# Minibinder edits against a VanZ-like domain-containing protein

The target is a VanZ-like domain-containing protein from Katanobacteria.

Target sequence: MKTLSRWAPAIVICLIIFYSSARHGTAISQSYLWNYAANKAAHVFLYFLLCFTFYRGTKNVLSAIVLTVLYAMSDEFHQQFVPTRSGQLTDVLIDAVAAGTAGLILWTFYQDLPKKLKNWLNV

Starting binder: SKALAAIILIQLKFIYAGLKILLKIVIEEGKIQIEANKHLSKETQREVKDFWEDAEEATKRMIPHAEIKMAENEAIIAA

Computed backbone of the complex, before any changes:
Amino acid sequence: MKTLSRWAPAIVICLIIFYSSARHGTAISQSYLWNYAANKAAHVFLYFLLCFTFYRGTKNVLSAIVLTVLYAMSDEFHQQFVPTRSGQLTDVLIDAVAAGTAGLILWTFYQDLPKKLKNWLNV
Amino acid sequence: SKALAAIILIQLKFIYAGLKILLKIVIEEGKIQIEANKHLSKETQREVKDFWEDAEEATKRMIPHAEIKMAENEAIIAA
Repeated sequence: MKTLSRWAPAIVICLIIFYSSARHGTAISQSYLWNYAANKAAHVFLYFLLCFTFYRGTKNVLSAIVLTVLYAMSDEFHQQFVPTRSGQLTDVLIDAVAAGTAGLILWTFYQDLPKKLKNWLNV
Repeated sequence: SKALAAIILIQLKFIYAGLKILLKIVIEEGKIQIEANKHLSKETQREVKDFWEDAEEATKRMIPHAEIKMAENEAIIAA
């Protein structure tokens, strides 16, 4: 079904985020700061990608942003049950900024996007 | 509204800075990947070239477009 195929990337990204959030933090030797920065950067990037994938599913920029933010809120709620993690409002705000940035790119710069990306989004 | 324009301007500044860096990366990595794959089939060489050229051209289009959008929002804030 084309509907399921349109949403499949969003489902995959949601699963990756959920798995990442369910795990205890991974320690990389050497530097605490590098571990923190890498994990935070990866998380923010996943939410950026999630907005693009929700756009593929919904074909609507505003819906993509809203769904991404809602998922970030559910992810924050889930983090309350992970022993080494604490959910914070600031994490949702950061994820919303990532979603907003992706949304602005889709809203304003869609015609500038690489041809292969536009073809993929317009399935 | 001036508040919305300010928020958009902040995001546009990050996008613009990112595009400048991305352009450098795409040009340099594109050269590396085209050279690295020159011994493969003609079709594969064309696909690699097309991918990197498409990325470069897209990035080159976005930079001046972002400049225009930043100027528009700066004008809204200044009014």

Every structure and binding outcome here comes from computation rather than experiment.

## Helix 1 and the target's Leu104

The first design combines I8R and I15V in binder helix 1, and the predicted effect is strongly negative. In the starting binder, Ile8 rests on target Leu104, while Ile15 lies against target Thr101, Leu104, Ile105 and Phe109. The variant cannot be placed on the target with confidence. A charge beside this largely nonpolar patch, a shorter side chain within it, or both could be responsible.

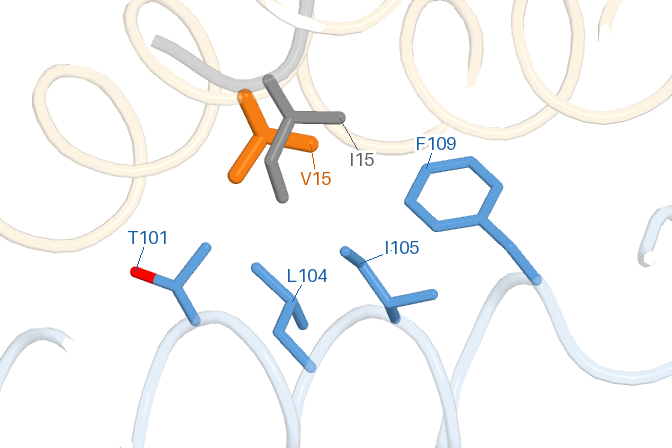
I15V overlaid on the parent's pose near target Thr101, Leu104, Ile105 and Phe109, with the old side chain gray, the new one orange and target residues blue. The close-ups each come from a single predicted structure, whose polar contacts are dashed; a bond that most other predictions lack is treated as absent in the text.

Q11G is expected to reduce affinity sharply. Binder Gln11 only grazes target Val97, Gly100, Thr101 and Leu104, yet with glycine no reliable complex emerges. Such light contacts hardly explain the loss; glycine may instead destabilize helix 1.

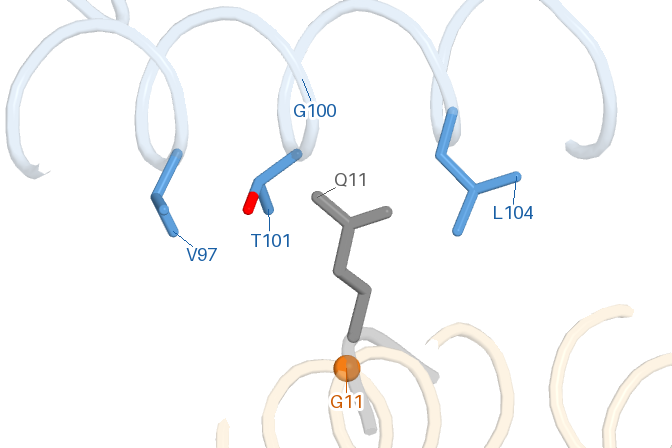
Q11G overlaid on the parent's pose, with target Val97, Gly100, Thr101 and Leu104.

## Helix 2 and the target's C-terminal region

F51D, in binder helix 2, is expected to enhance affinity. Phe51 only brushes target Lys116, whereas aspartate packs against it and forms a salt bridge. That charge pairing probably accounts for the gain, even though binder Arg61 loses a hydrogen bond to the backbone of target Leu113. This design becomes the parent sequence.

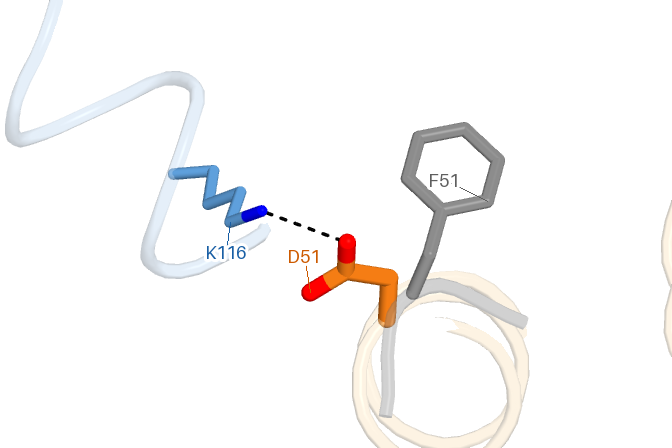
F51D beside target Lys116.

For M62Q, the predicted effect is strongly negative. Binder Met62 nestles against target Phe109, Asp112 and Leu113, and with glutamine the binding mode becomes uncertain. The two side chains are similar in length, so the polar amide likely suits the phenylalanine and leucine poorly.

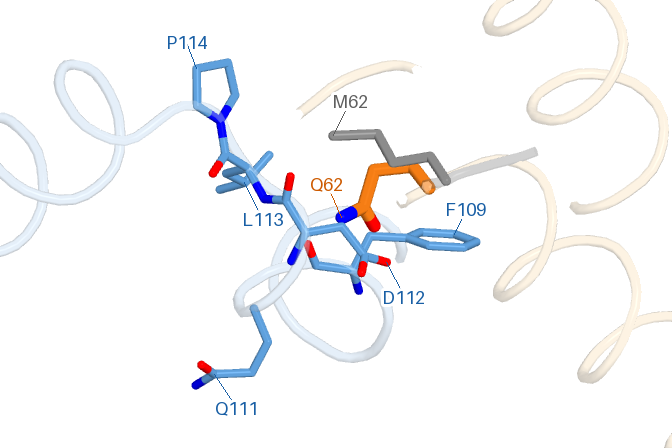
M62Q overlaid on the parent's pose, with target Phe109 and Gln111 through Pro114.

## Position 11 on helix 1

Q11L leaves predicted affinity essentially unchanged. Leucine trades the glancing contacts of binder Gln11 for firmer packing on target Leu104. The chemistry matches, but it brings no clear benefit here, and the edit is not carried forward.

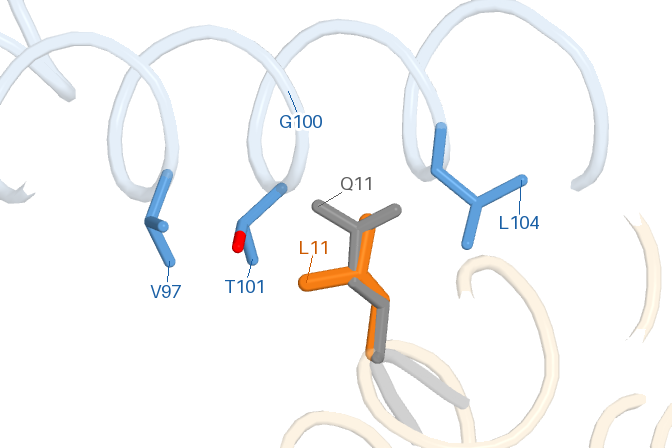
Q11L with target Val97, Gly100, Thr101 and Leu104.

## Along the target's 108–116 stretch

Together, D54Y and A55M are expected to reduce affinity greatly. Binder Asp54 sits against target Pro114 and Lys115 and hydrogen-bonds to the Lys115 backbone, while binder Ala55 skims Pro114. The variant has no dependable placement. Losing the aspartate's hydrogen bond or adding bulk beside the loop could each explain this.

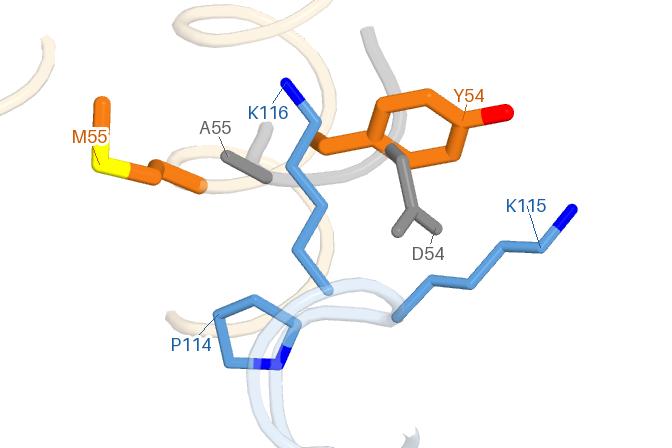
D54Y and A55M near target Pro114, Lys115 and Lys116.

Pairing A55L with H65F also has a strongly negative predicted effect. Binder His65 packs against target Thr108 and Phe109 and hydrogen-bonds to target Asp112. Phenylalanine keeps a ring but cannot make that bond, and leucine enlarges the side chain near target Pro114. No convincing complex is modelled, and either edit could be the cause.

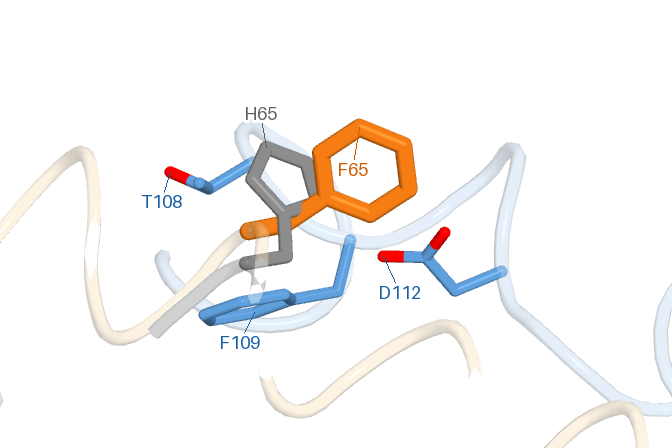
H65F overlaid on the parent's pose, with target Thr108, Phe109 and Asp112.

With A55R and A58S, the predicted effect is positive. Binder Ala58 lies against target Leu113 and Pro114; serine keeps the proline contact and hydrogen-bonds to the backbone of target Asp112. Binder Arg55 makes no lasting contact, while binder Arg61 gains a salt bridge to Asp112. A small hydroxyl seems well suited to this backbone, although the gain belongs to the pair. Both edits enter the parent sequence.

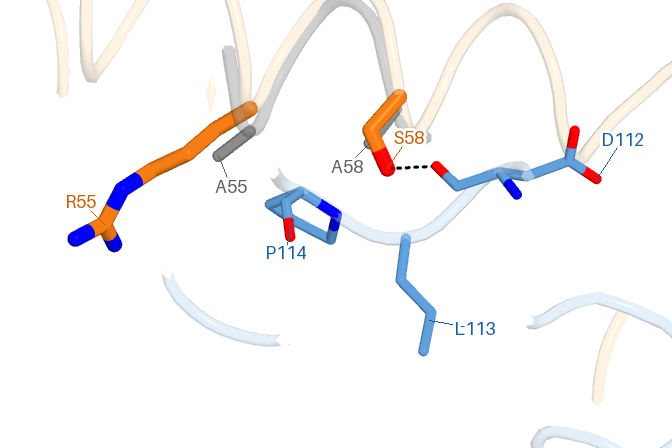
A58S and A55R with target Asp112, Leu113 and Pro114.

M62K is expected to reduce affinity substantially. Lysine might seem a partner for target Asp112, but binder Met62 also covers target Phe109 and Leu113, and the variant finds no clear binding position. As with glutamine, a polar tip appears unwelcome there.

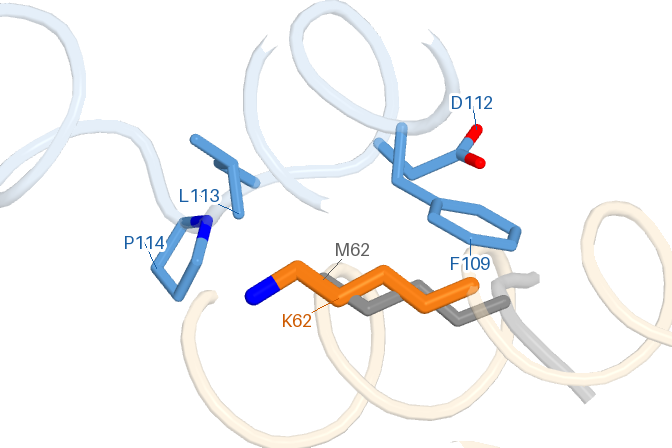
M62K overlaid on the parent's pose, with target Phe109, Asp112, Leu113 and Pro114.

The next design carries D54L and M62E, with a large negative predicted effect. Leucine cannot reproduce the hydrogen bond from binder Asp54 to the target Lys115 backbone. Glutamate puts a negative charge where methionine meets target Phe109, Leu113 and the acidic Asp112. Either change could explain why the complex becomes uncertain.

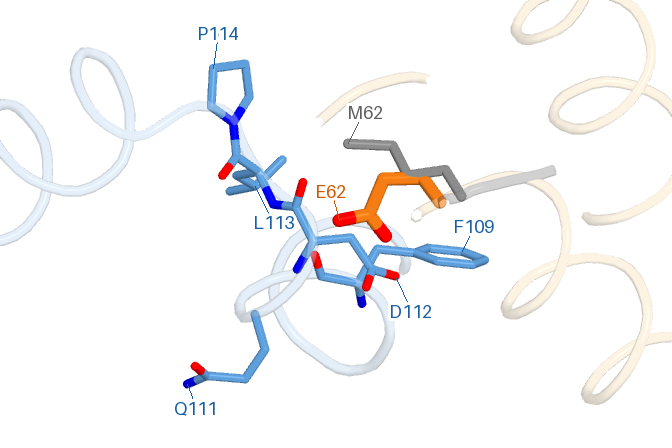
M62E overlaid on the parent's pose, with target Phe109 and Gln111 through Pro114.

## Helix 1 and neighboring helix 2 contacts

Q11L combined with F14I is expected to enhance affinity. Binder Leu11 settles on target Gly100 and Leu104, which glutamine only grazes. Binder Ile14 lightly touches target Val97 and Thr101, where phenylalanine has no persistent contact. The salt bridge from binder Arg61 to target Asp112 disappears.

A closer nonpolar fit is a plausible reason for the gain. Q11L alone is neutral in an earlier background, but F14I is never tested alone, so the credit stays with the pair. This design becomes the parent sequence.

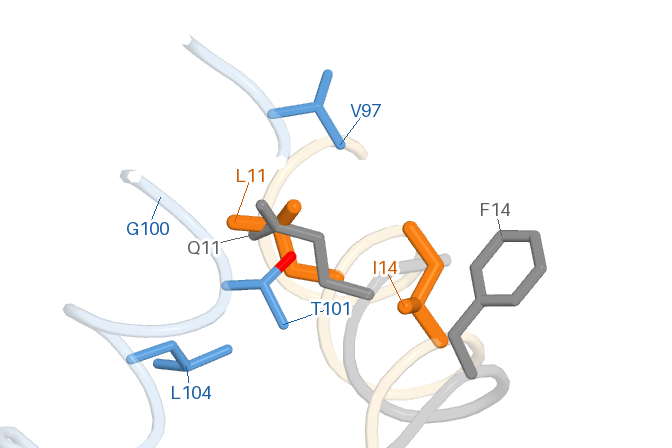
Q11L and F14I with target Val97, Gly100, Thr101 and Leu104.

The predicted effect of L12N with R61V is strongly negative. Binder Leu12 packs against target Leu104 and Phe109, but asparagine holds no steady contact. Binder Val61 still touches target Asp112, without arginine's hydrogen bond to its backbone.

Helix 1 also appears to shift. Binder Leu11 leaves target Gly100 and Leu104, and binder Ile15 leaves target Thr101. Meanwhile binder Ile14 gains packing on target Val97, and binder Leu19 on target Ile105 and Phe109. These new contacts apparently do not make up for the losses.

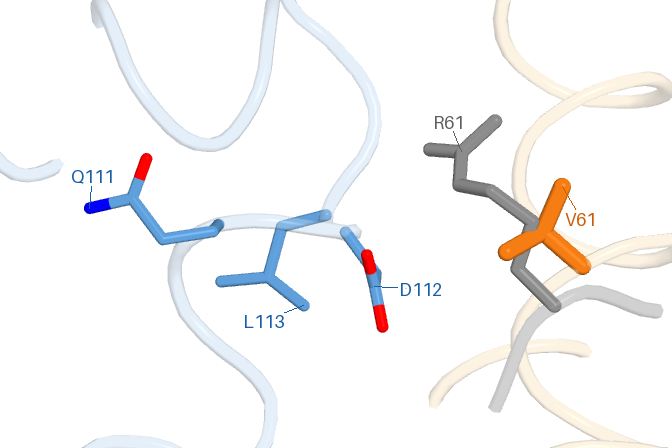
R61V with target Gln111, Asp112 and Leu113.

Though chemically conservative, I14L and K69R together are expected to reduce affinity markedly. In the parent sequence, Ile14 just reaches target Val97 and Thr101, and Lys69 rests on target Thr108. The variant has no reliable placement, and these modest contacts do not explain why.

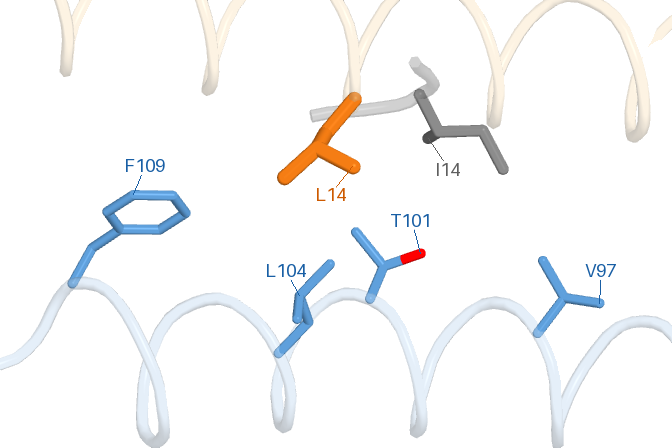
I14L with target Val97, Thr101, Leu104 and Phe109.

## Helix 2 around the target's Asp112 and Pro114

R55L has a large negative predicted effect. Binder Arg55 makes only glancing contact with target Pro114, so lost contacts hardly account for the uncertain complex. Alanine and arginine are both tolerated here, while every design with leucine or methionine fares poorly, suggesting that this position disfavors large nonpolar groups.

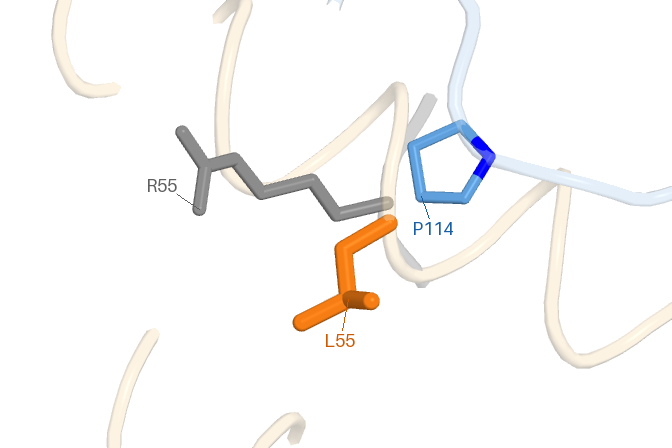
R55L beside target Pro114.

R61A with A66M is expected to reduce affinity considerably. Alanine gives up the reach that lets binder Arg61 pack on target Asp112 and hydrogen-bond to its backbone. Methionine may crowd the spot where binder Ala66 meets target Phe109. No trustworthy complex results, and the two effects cannot be separated.

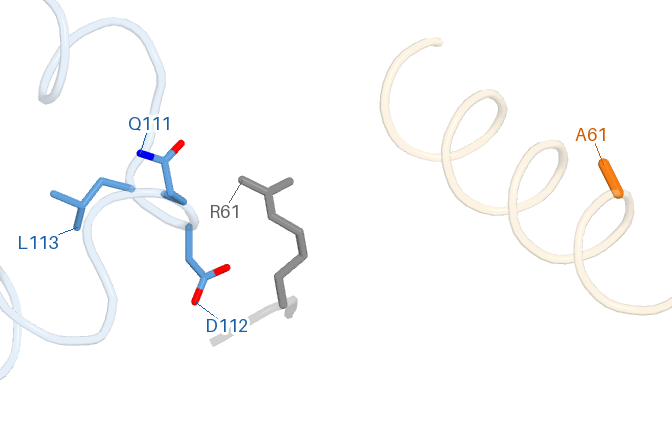
R61A overlaid on the parent's pose, with target Gln111, Asp112 and Leu113.

For the charge reversals R61D and K69D, the predicted effect is strongly negative. Short acidic side chains replace the long basic ones that contact target Asp112 and Thr108, respectively, and the binding mode becomes uncertain. Repulsion from Asp112, the lost backbone hydrogen bond and reduced packing may all contribute.

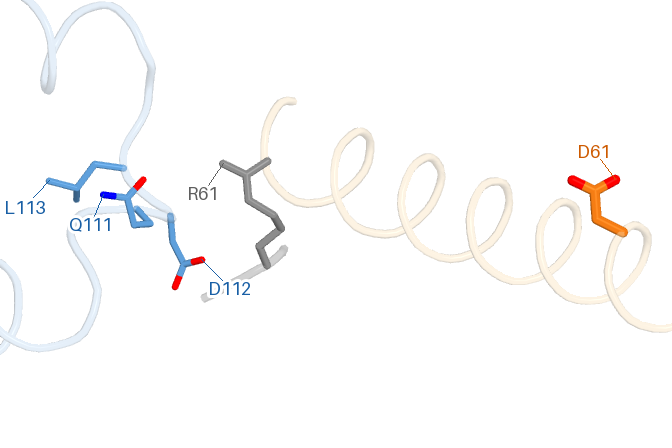
R61D overlaid on the parent's pose, with target Gln111, Asp112 and Leu113.

H65V is expected to reduce affinity steeply. Valine lacks the ring that binder His65 lays against target Thr108 and Phe109, and it cannot hydrogen-bond to target Asp112. The variant cannot be confidently positioned, which suggests that histidine's mix of shape and polarity matters.

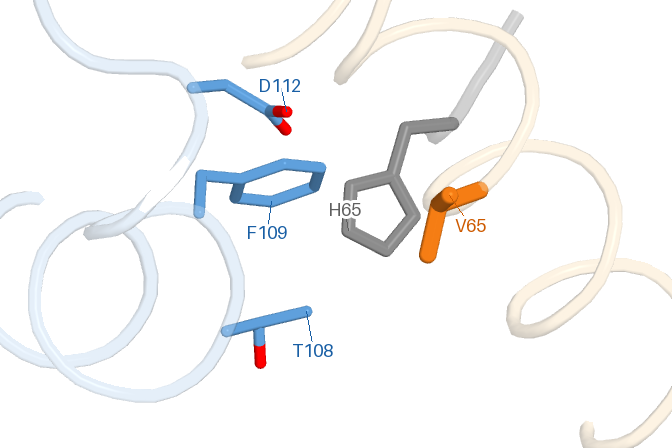
H65V overlaid on the parent's pose, with target Thr108, Phe109 and Asp112.

With S58L, the predicted effect is strongly negative. Binder Ser58 fits against target Pro114 and hydrogen-bonds to the target Asp112 backbone; leucine yields no dependable complex. Because alanine is tolerated without that bond, excess bulk is the likelier cause.

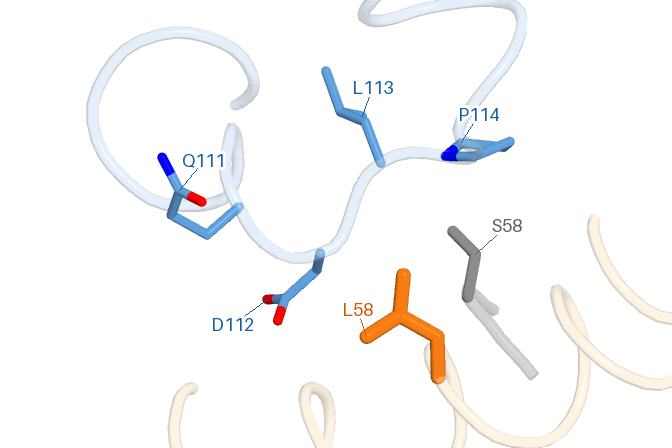
S58L overlaid on the parent's pose, with target Gln111 through Pro114.

## The interface as a whole

The best design carries Q11L, F14I, F51D, A55R and A58S. It is expected to enhance affinity greatly over the starting binder, and its interface is modelled with confidence.

Final binder: SKALAAIILILLKIIYAGLKILLKIVIEEGKIQIEANKHLSKETQREVKDDWEDREESTKRMIPHAEIKMAENEAIIAA

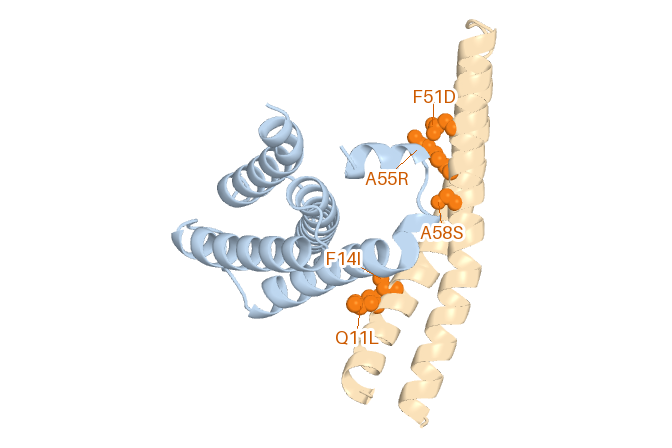
The whole final complex, with the target pale blue, the binder pale orange and side chains that differ from the start shown as orange spheres.

On helix 1, the predictions favor an aliphatic face made of binder Leu11, Leu12 and Ile15, covering the target surface from Gly100 to Phe109 and centered on Leu104. Binder Ile14 sits at its edge.

On helix 2, they favor nonpolar Met62 against target Phe109 and Leu113, flanked by polar contacts. Target Asp112 is the hub: small Ser58 and long Arg61 of the binder hydrogen-bond to its backbone, and binder His65 offers it a polar ring. Acidic binder residues suit the target's lysines, with Asp51 pairing with Lys116 and Asp54 bonding to the Lys115 backbone. Binder Ala66 and Lys69 complete the contact at target Phe109 and Thr108.

The predictions argue most directly against glycine at binder position 11, leucine at 55 or 58, polar or charged residues at 62, and valine at 65. Replacing binder residues 8, 12, 15, 54, 61, 66 or 69 is also disfavored, though that evidence comes only from paired edits.